Mutating a nanobody against a helix-turn-helix protein

The target is a helix-turn-helix domain-containing protein from an unclassified Novosphingobium, possibly just one domain of it.

Target sequence: MKNPMINSQLLAEQPDCASDFSKPLTLRISDVQRMTGLGRTKIYKLITNGELSIIKIGRATLIPLSSLEALLVRGQQHRS

Starting nanobody, numbered sequentially like the target: QVQLVESGGGLVQAGDSLRLSCAASGRTDIIDDMGWFRQAPGKERERVASIDIDDGETDYADSVKGRFTISRDNAKRTLYLQMNTLKPEDTAVYYCAAFDAFGNDYWGQGTQVTVSS

All structures and binding changes described here are computed predictions, not experimental observations.

Does D33S reduce the starting binder's binding to the target?

Prediction: Yes, it reduces it. The binder's D33, in CDR1, rests against target G39, R40 and T41, hydrogen bonding to the backbone of the latter two and to the T41 side chain. The serine variant cannot be placed reliably on the target. A short, neutral side chain probably cannot anchor this helix end as a carboxylate does. D33 stays.

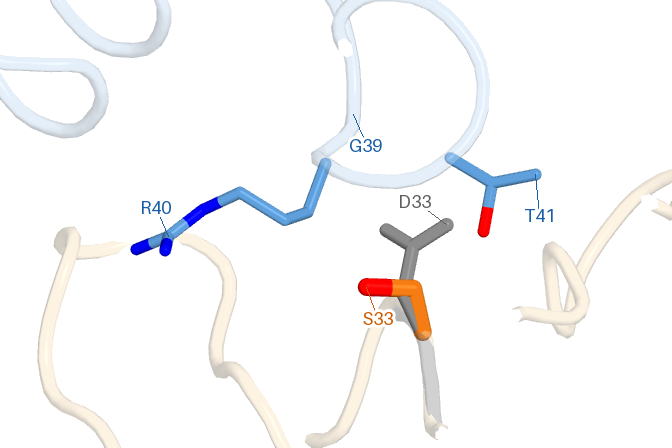
D33S overlaid on the earlier pose near target G39, R40 and T41, with the old side chain gray, the new one orange and target residues blue. These views use one predicted model apiece and draw its polar contacts as dashes; the discussion ignores those that don't recur across predictions.

What is the expected effect of D33W/F99V on binding?

Prediction: Expected to diminish binding. Tryptophan replaces the hydrogen-bonding carboxylate of binder D33 with a bulky ring, while valine shortens CDR3's F99, which lay against target R40. No dependable pose emerges, and either mutation could be responsible. The starting binder remains the best design so far.

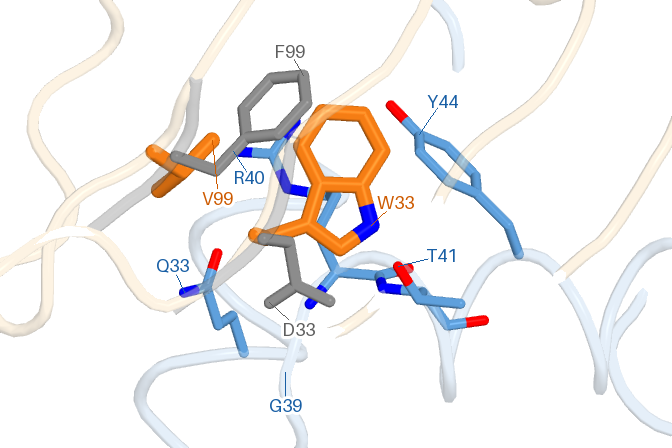
D33W/F99V overlaid on the earlier pose near target Q33, G39, R40, T41 and Y44.

After D52Y, how well does this binder bind?

Prediction: Probably less well than before. In CDR2, the binder's D52 forms a salt bridge with target K42, and its backbone hydrogen bonds to T41. With tyrosine the pose is uncertain, but losing a negative charge beside a lysine is a plausible cause. D52 is retained.

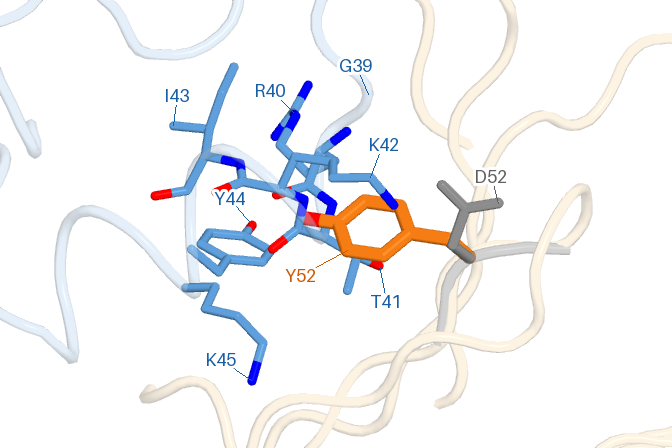
D52Y overlaid on the earlier pose near target T41, K42 and K45.

What is the expected affinity change for the S50T/F102L variant?

Prediction: An increase. In CDR2, T50 keeps the serine's hydrogen bond to target T41 and its packing against Y44, though it no longer packs against T41. In CDR3, F102 had no stable contact, whereas the backbone of L102 hydrogen bonds to target R34. The loop may settle better with leucine, but the two mutations' effects cannot be separated. Both are carried forward.

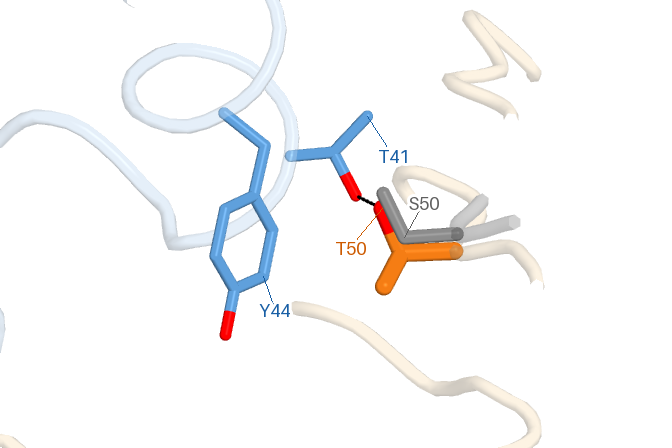
S50T beside target T41 and Y44.

Does D33G/G103K make this binder stickier to the target?

Prediction: No, much less sticky than the best design so far. Glycine removes the side chain that ties binder position 33 to target R40 and T41. In CDR3, G103 only grazed target S30, Q33 and R40, and lysine brings bulk and positive charge near that arginine. Either could hurt, and the variant has no trustworthy pose. Neither mutation is kept.

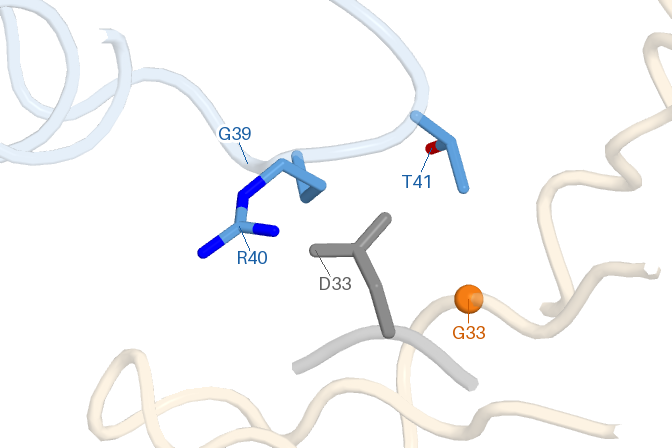
D33G beside target G39, R40 and T41.

Assume L102Q/D105E were introduced. Is binding to the target predicted to drop?

Prediction: No, it's predicted to rise. The binder's Q102 keeps the backbone hydrogen bond to target R34, which needs no particular side chain atoms. Also in CDR3, D105 had no lasting contact, but E105 forms a salt bridge with target R40. Glutamate's extra reach is an appealing explanation, although it is not tested alone here. This becomes the best design so far.

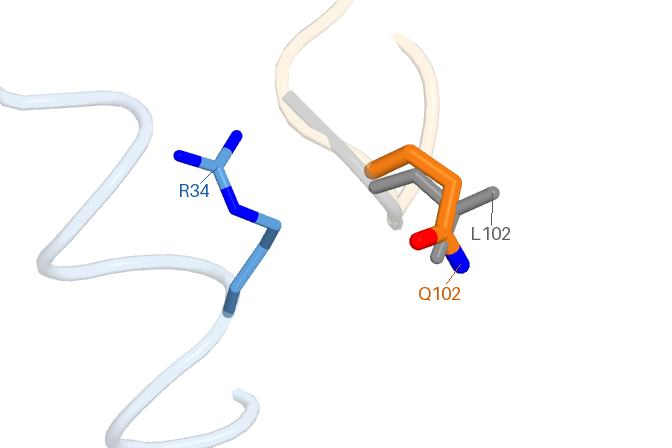
L102Q beside target R34.

Does F99Q/G103F reduce binding to the target?

Prediction: Yes, it reduces it greatly. The binder's Q99 still lies against target R40 and adds a hydrogen bond to Q33. F103 packs against target Q33, R34, G37 and L38, but lacks the backbone hydrogen bond to R40 that G103 makes in the best design so far. Binder D33 also loses its hold on G39 and the R40 backbone, and D100 its backbone bond to Q33. The new contacts seem to come at the cost of established ones, and the pair is dropped.

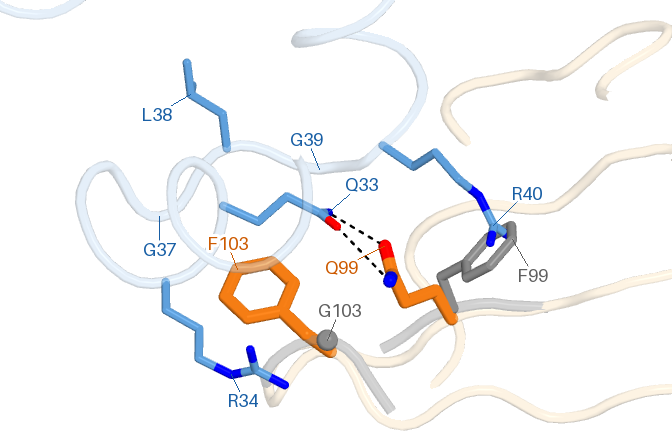
F99Q/G103F near target Q33, R34, G37, L38 and R40, with the old binder overlaid on the new pose.

What is the expected effect of T50N/E57Q on binding?

Prediction: Expected to diminish binding sharply. The binder's N50 packs against target T41 and Y44 but loses the hydrogen bond to T41. E57, in CDR2, formed salt bridges with target K42 and K45, whereas neutral Q57 only brushes T41 and K45. Both losses could matter, so T50 and E57 stay.

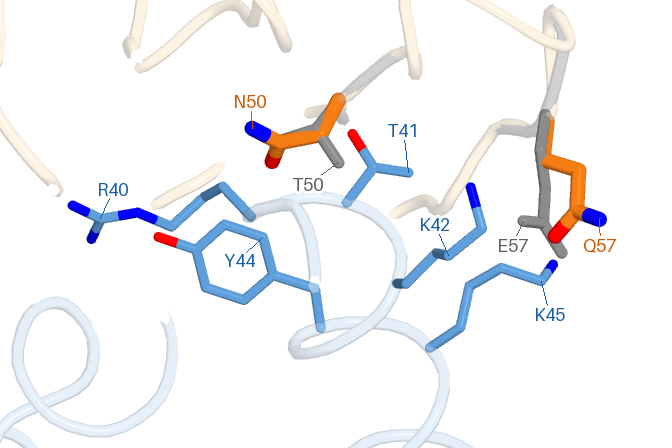
T50N/E57Q beside target T41, K42, Y44 and K45.

After F99Y, how well does this binder bind?

Prediction: Probably less well than before. Tyrosine at binder position 99 lies against target R40 just as phenylalanine did, so the contacts do not explain the decline. The added hydroxyl may be poorly accommodated. F99 is retained.

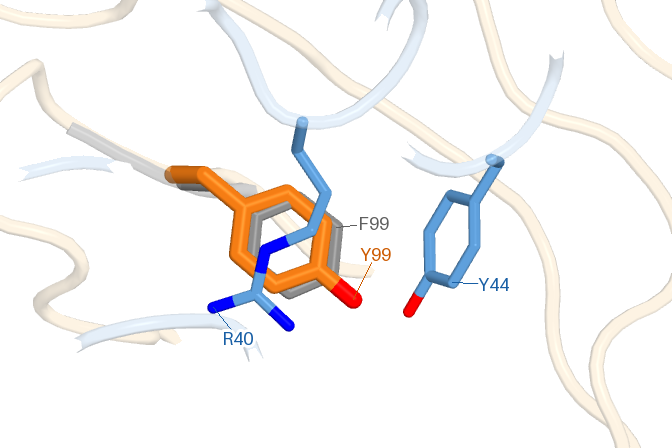
F99Y beside target R40 and Y44.

What is the expected affinity change for the D59L variant?

Prediction: An increase. The binder's D59, in CDR2, packed against target Y44 and K45 and hydrogen bonded to T48. Leucine keeps the packing and gives up that bond, and the backbone bond from binder I51 to target T41 also disappears. A tyrosine ring and a lysine's hydrocarbon stem probably suit a nonpolar neighbor better than a partly buried charge. L59 joins the best design so far.

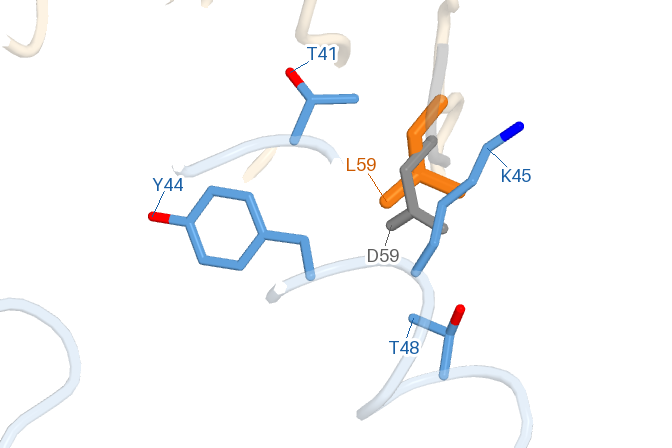
D59L beside target Y44, K45 and T48.

Does D52G/A101K make this binder stickier to the target?

Prediction: No, far less sticky. Glycine at binder position 52 loses the salt bridge with target K42 and hardly reaches T41. In CDR3, A101 only skimmed target Q33 and R34, and K101 only skims S30. Binder D32 gains hydrogen bonds to target Q33 and the R40 backbone, but D33 lets go of G39 and that backbone, and framework F37 leaves target Y44. Both mutations make the binder more positive, which probably suits this basic surface poorly. Neither is kept.

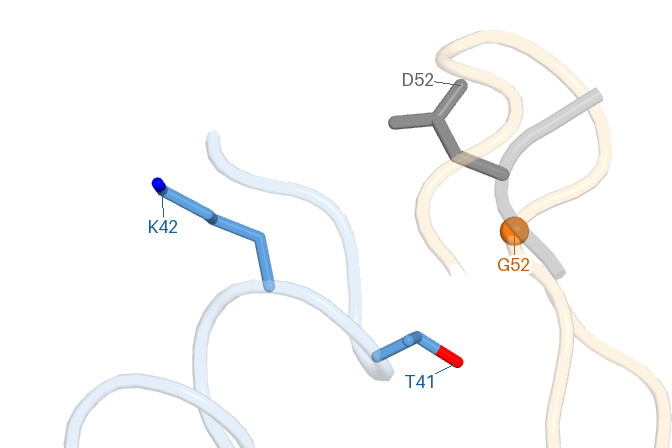
D52G beside target T41 and K42.

Assume D52V/F99I were introduced. Is binding to the target predicted to drop?

Prediction: Yes, predicted to drop steeply. Valine cannot replace the salt bridge from binder D52 to target K42, and isoleucine lacks the flat ring that F99 lays against target R40. With no reliable pose, these remain possible causes only. The best design so far is unchanged.

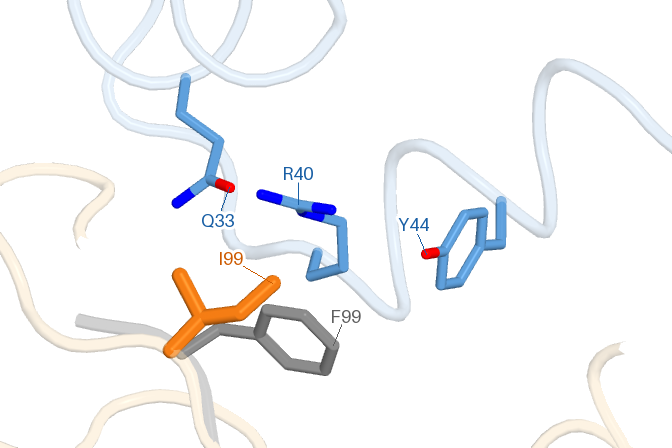
F99I overlaid on the earlier pose near target Q33, R40 and Y44.

Does A101Y/E105D reduce binding to the target?

Prediction: Yes, it reduces it. The binder's Y101 makes only glancing contact with target Q33, little different from alanine. D105 still forms the salt bridge with target R40, so glutamate's length is not essential for reaching it. The contacts do not account for the decline, and both mutations are set aside.

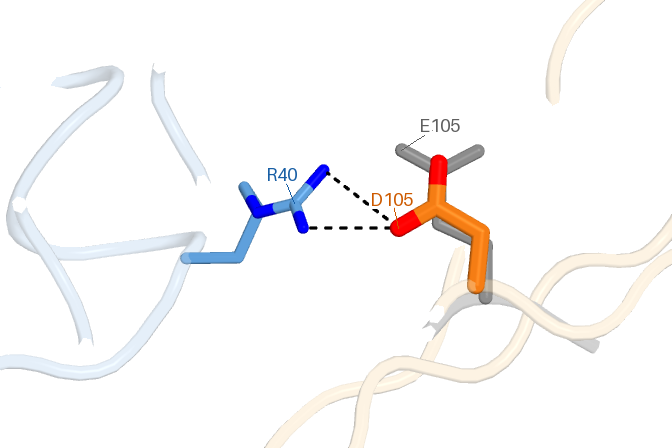
E105D beside target R40.

What is the expected effect of D33S/T50I on binding?

Prediction: Expected to diminish binding greatly. The binder's S33 keeps the hydrogen bonds to target T41 but loses contact with G39 and R40. I50 packs against target R40, T41 and Y44, yet has no hydroxyl to offer T41. Binder D52 and D55 lose their salt bridges with K42, and F37 loses Y44, suggesting that the interface shifts. D33S was unfavorable alone in the starting binder, so isoleucine's share is unclear. The pair is discarded.

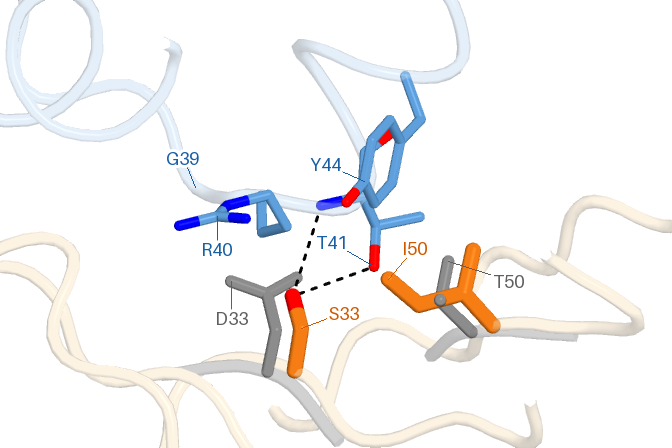
D33S/T50I beside target G39, R40, T41 and Y44.

After G103Q, how well does this binder bind?

Prediction: Probably much less well than before. The binder's Q103 packs against target Q33 but loses glycine's backbone hydrogen bond to R40. Binder D100 loses its bond to Q33, and both F37 and T50 come away from target Y44, although D52 gains packing against T41 and K42. One mutation does all this, suggesting that CDR3 needs glycine's small size or flexibility to sit properly. G103 stays.

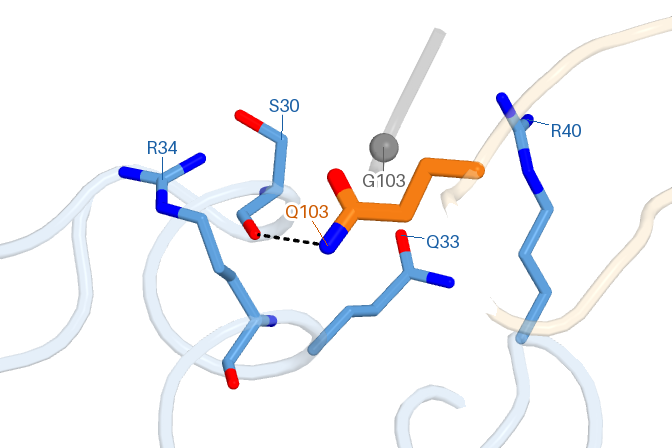
G103Q beside target S30, Q33, R34 and R40.

What is the expected affinity change for the L59F/G103S variant?

Prediction: A large decrease. The binder's F59 packs against target Y44 and K45 as leucine did, and I51 regains its backbone bond to T41. S103 hydrogen bonds to target Q33 and the S30 backbone, but the backbone bonds from position 103 to R40 and from Q102 to R34 are gone. This fits a need for glycine, although F59 may also contribute. Neither mutation is kept.

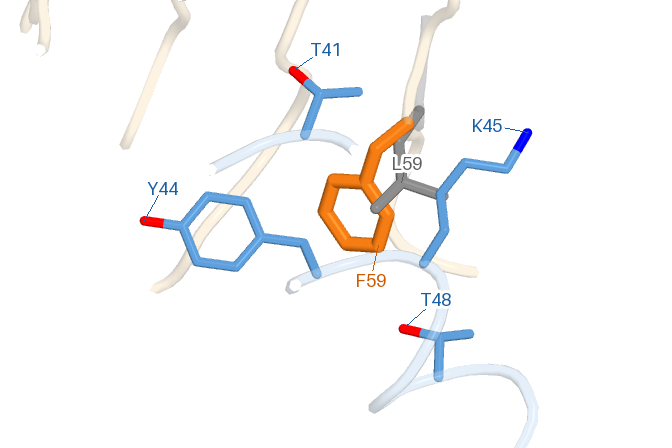
L59F beside target T41, Y44, K45 and T48.

The best design overall carries S50T/D59L/F102Q/D105E. It is predicted to bind far better than the starting nanobody, and its interface is modelled with confidence.

Final sequence: QVQLVESGGGLVQAGDSLRLSCAASGRTDIIDDMGWFRQAPGKERERVATIDIDDGETLYADSVKGRFTISRDNAKRTLYLQMNTLKPEDTAVYYCAAFDAQGNEYWGQGTQVTVSS

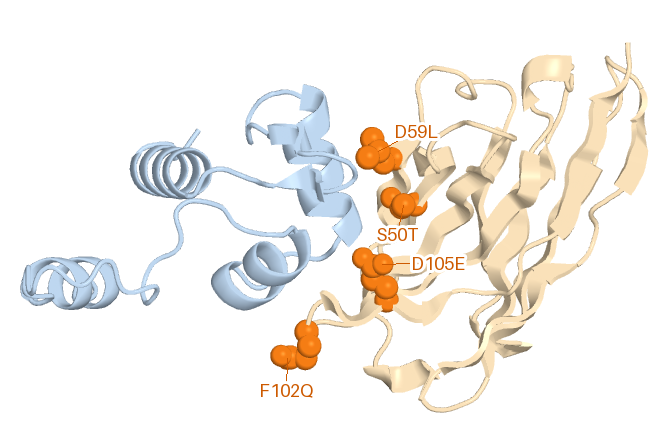
The whole final complex, with the target pale blue, the binder pale orange and the side chains that differ from the start as orange spheres.

The predictions favor a binder that meets this target's basic helical surface with well-placed acids. Binder D33 anchors target G39, R40 and T41, while D52, D55 and E57 pair with K42, and E57 also with K45. E105 pairs with R40. Of these acids, D33 and D52 have the firmest support, since each was replaced alone with an unfavorable result.

Around target Y44, the predictions favor nonpolar packing from binder F37 and L59, along with T50, whose hydroxyl bonds to T41. Against R40 they prefer phenylalanine at binder position 99, even over tyrosine. CDR3 otherwise holds on largely through its backbone, with D100, Q102 and G103 bonding to target Q33, R34 and R40 respectively, and glycine is favored at 103.

The predictions argue against removing the anchoring acids or putting any of the tested side chains at binder position 103, and, less certainly, against adding lysine to CDR3 or bulk at 101. They also warn against judging a mutation by its new contacts alone, since several designs that gain contacts locally lose others across the interface.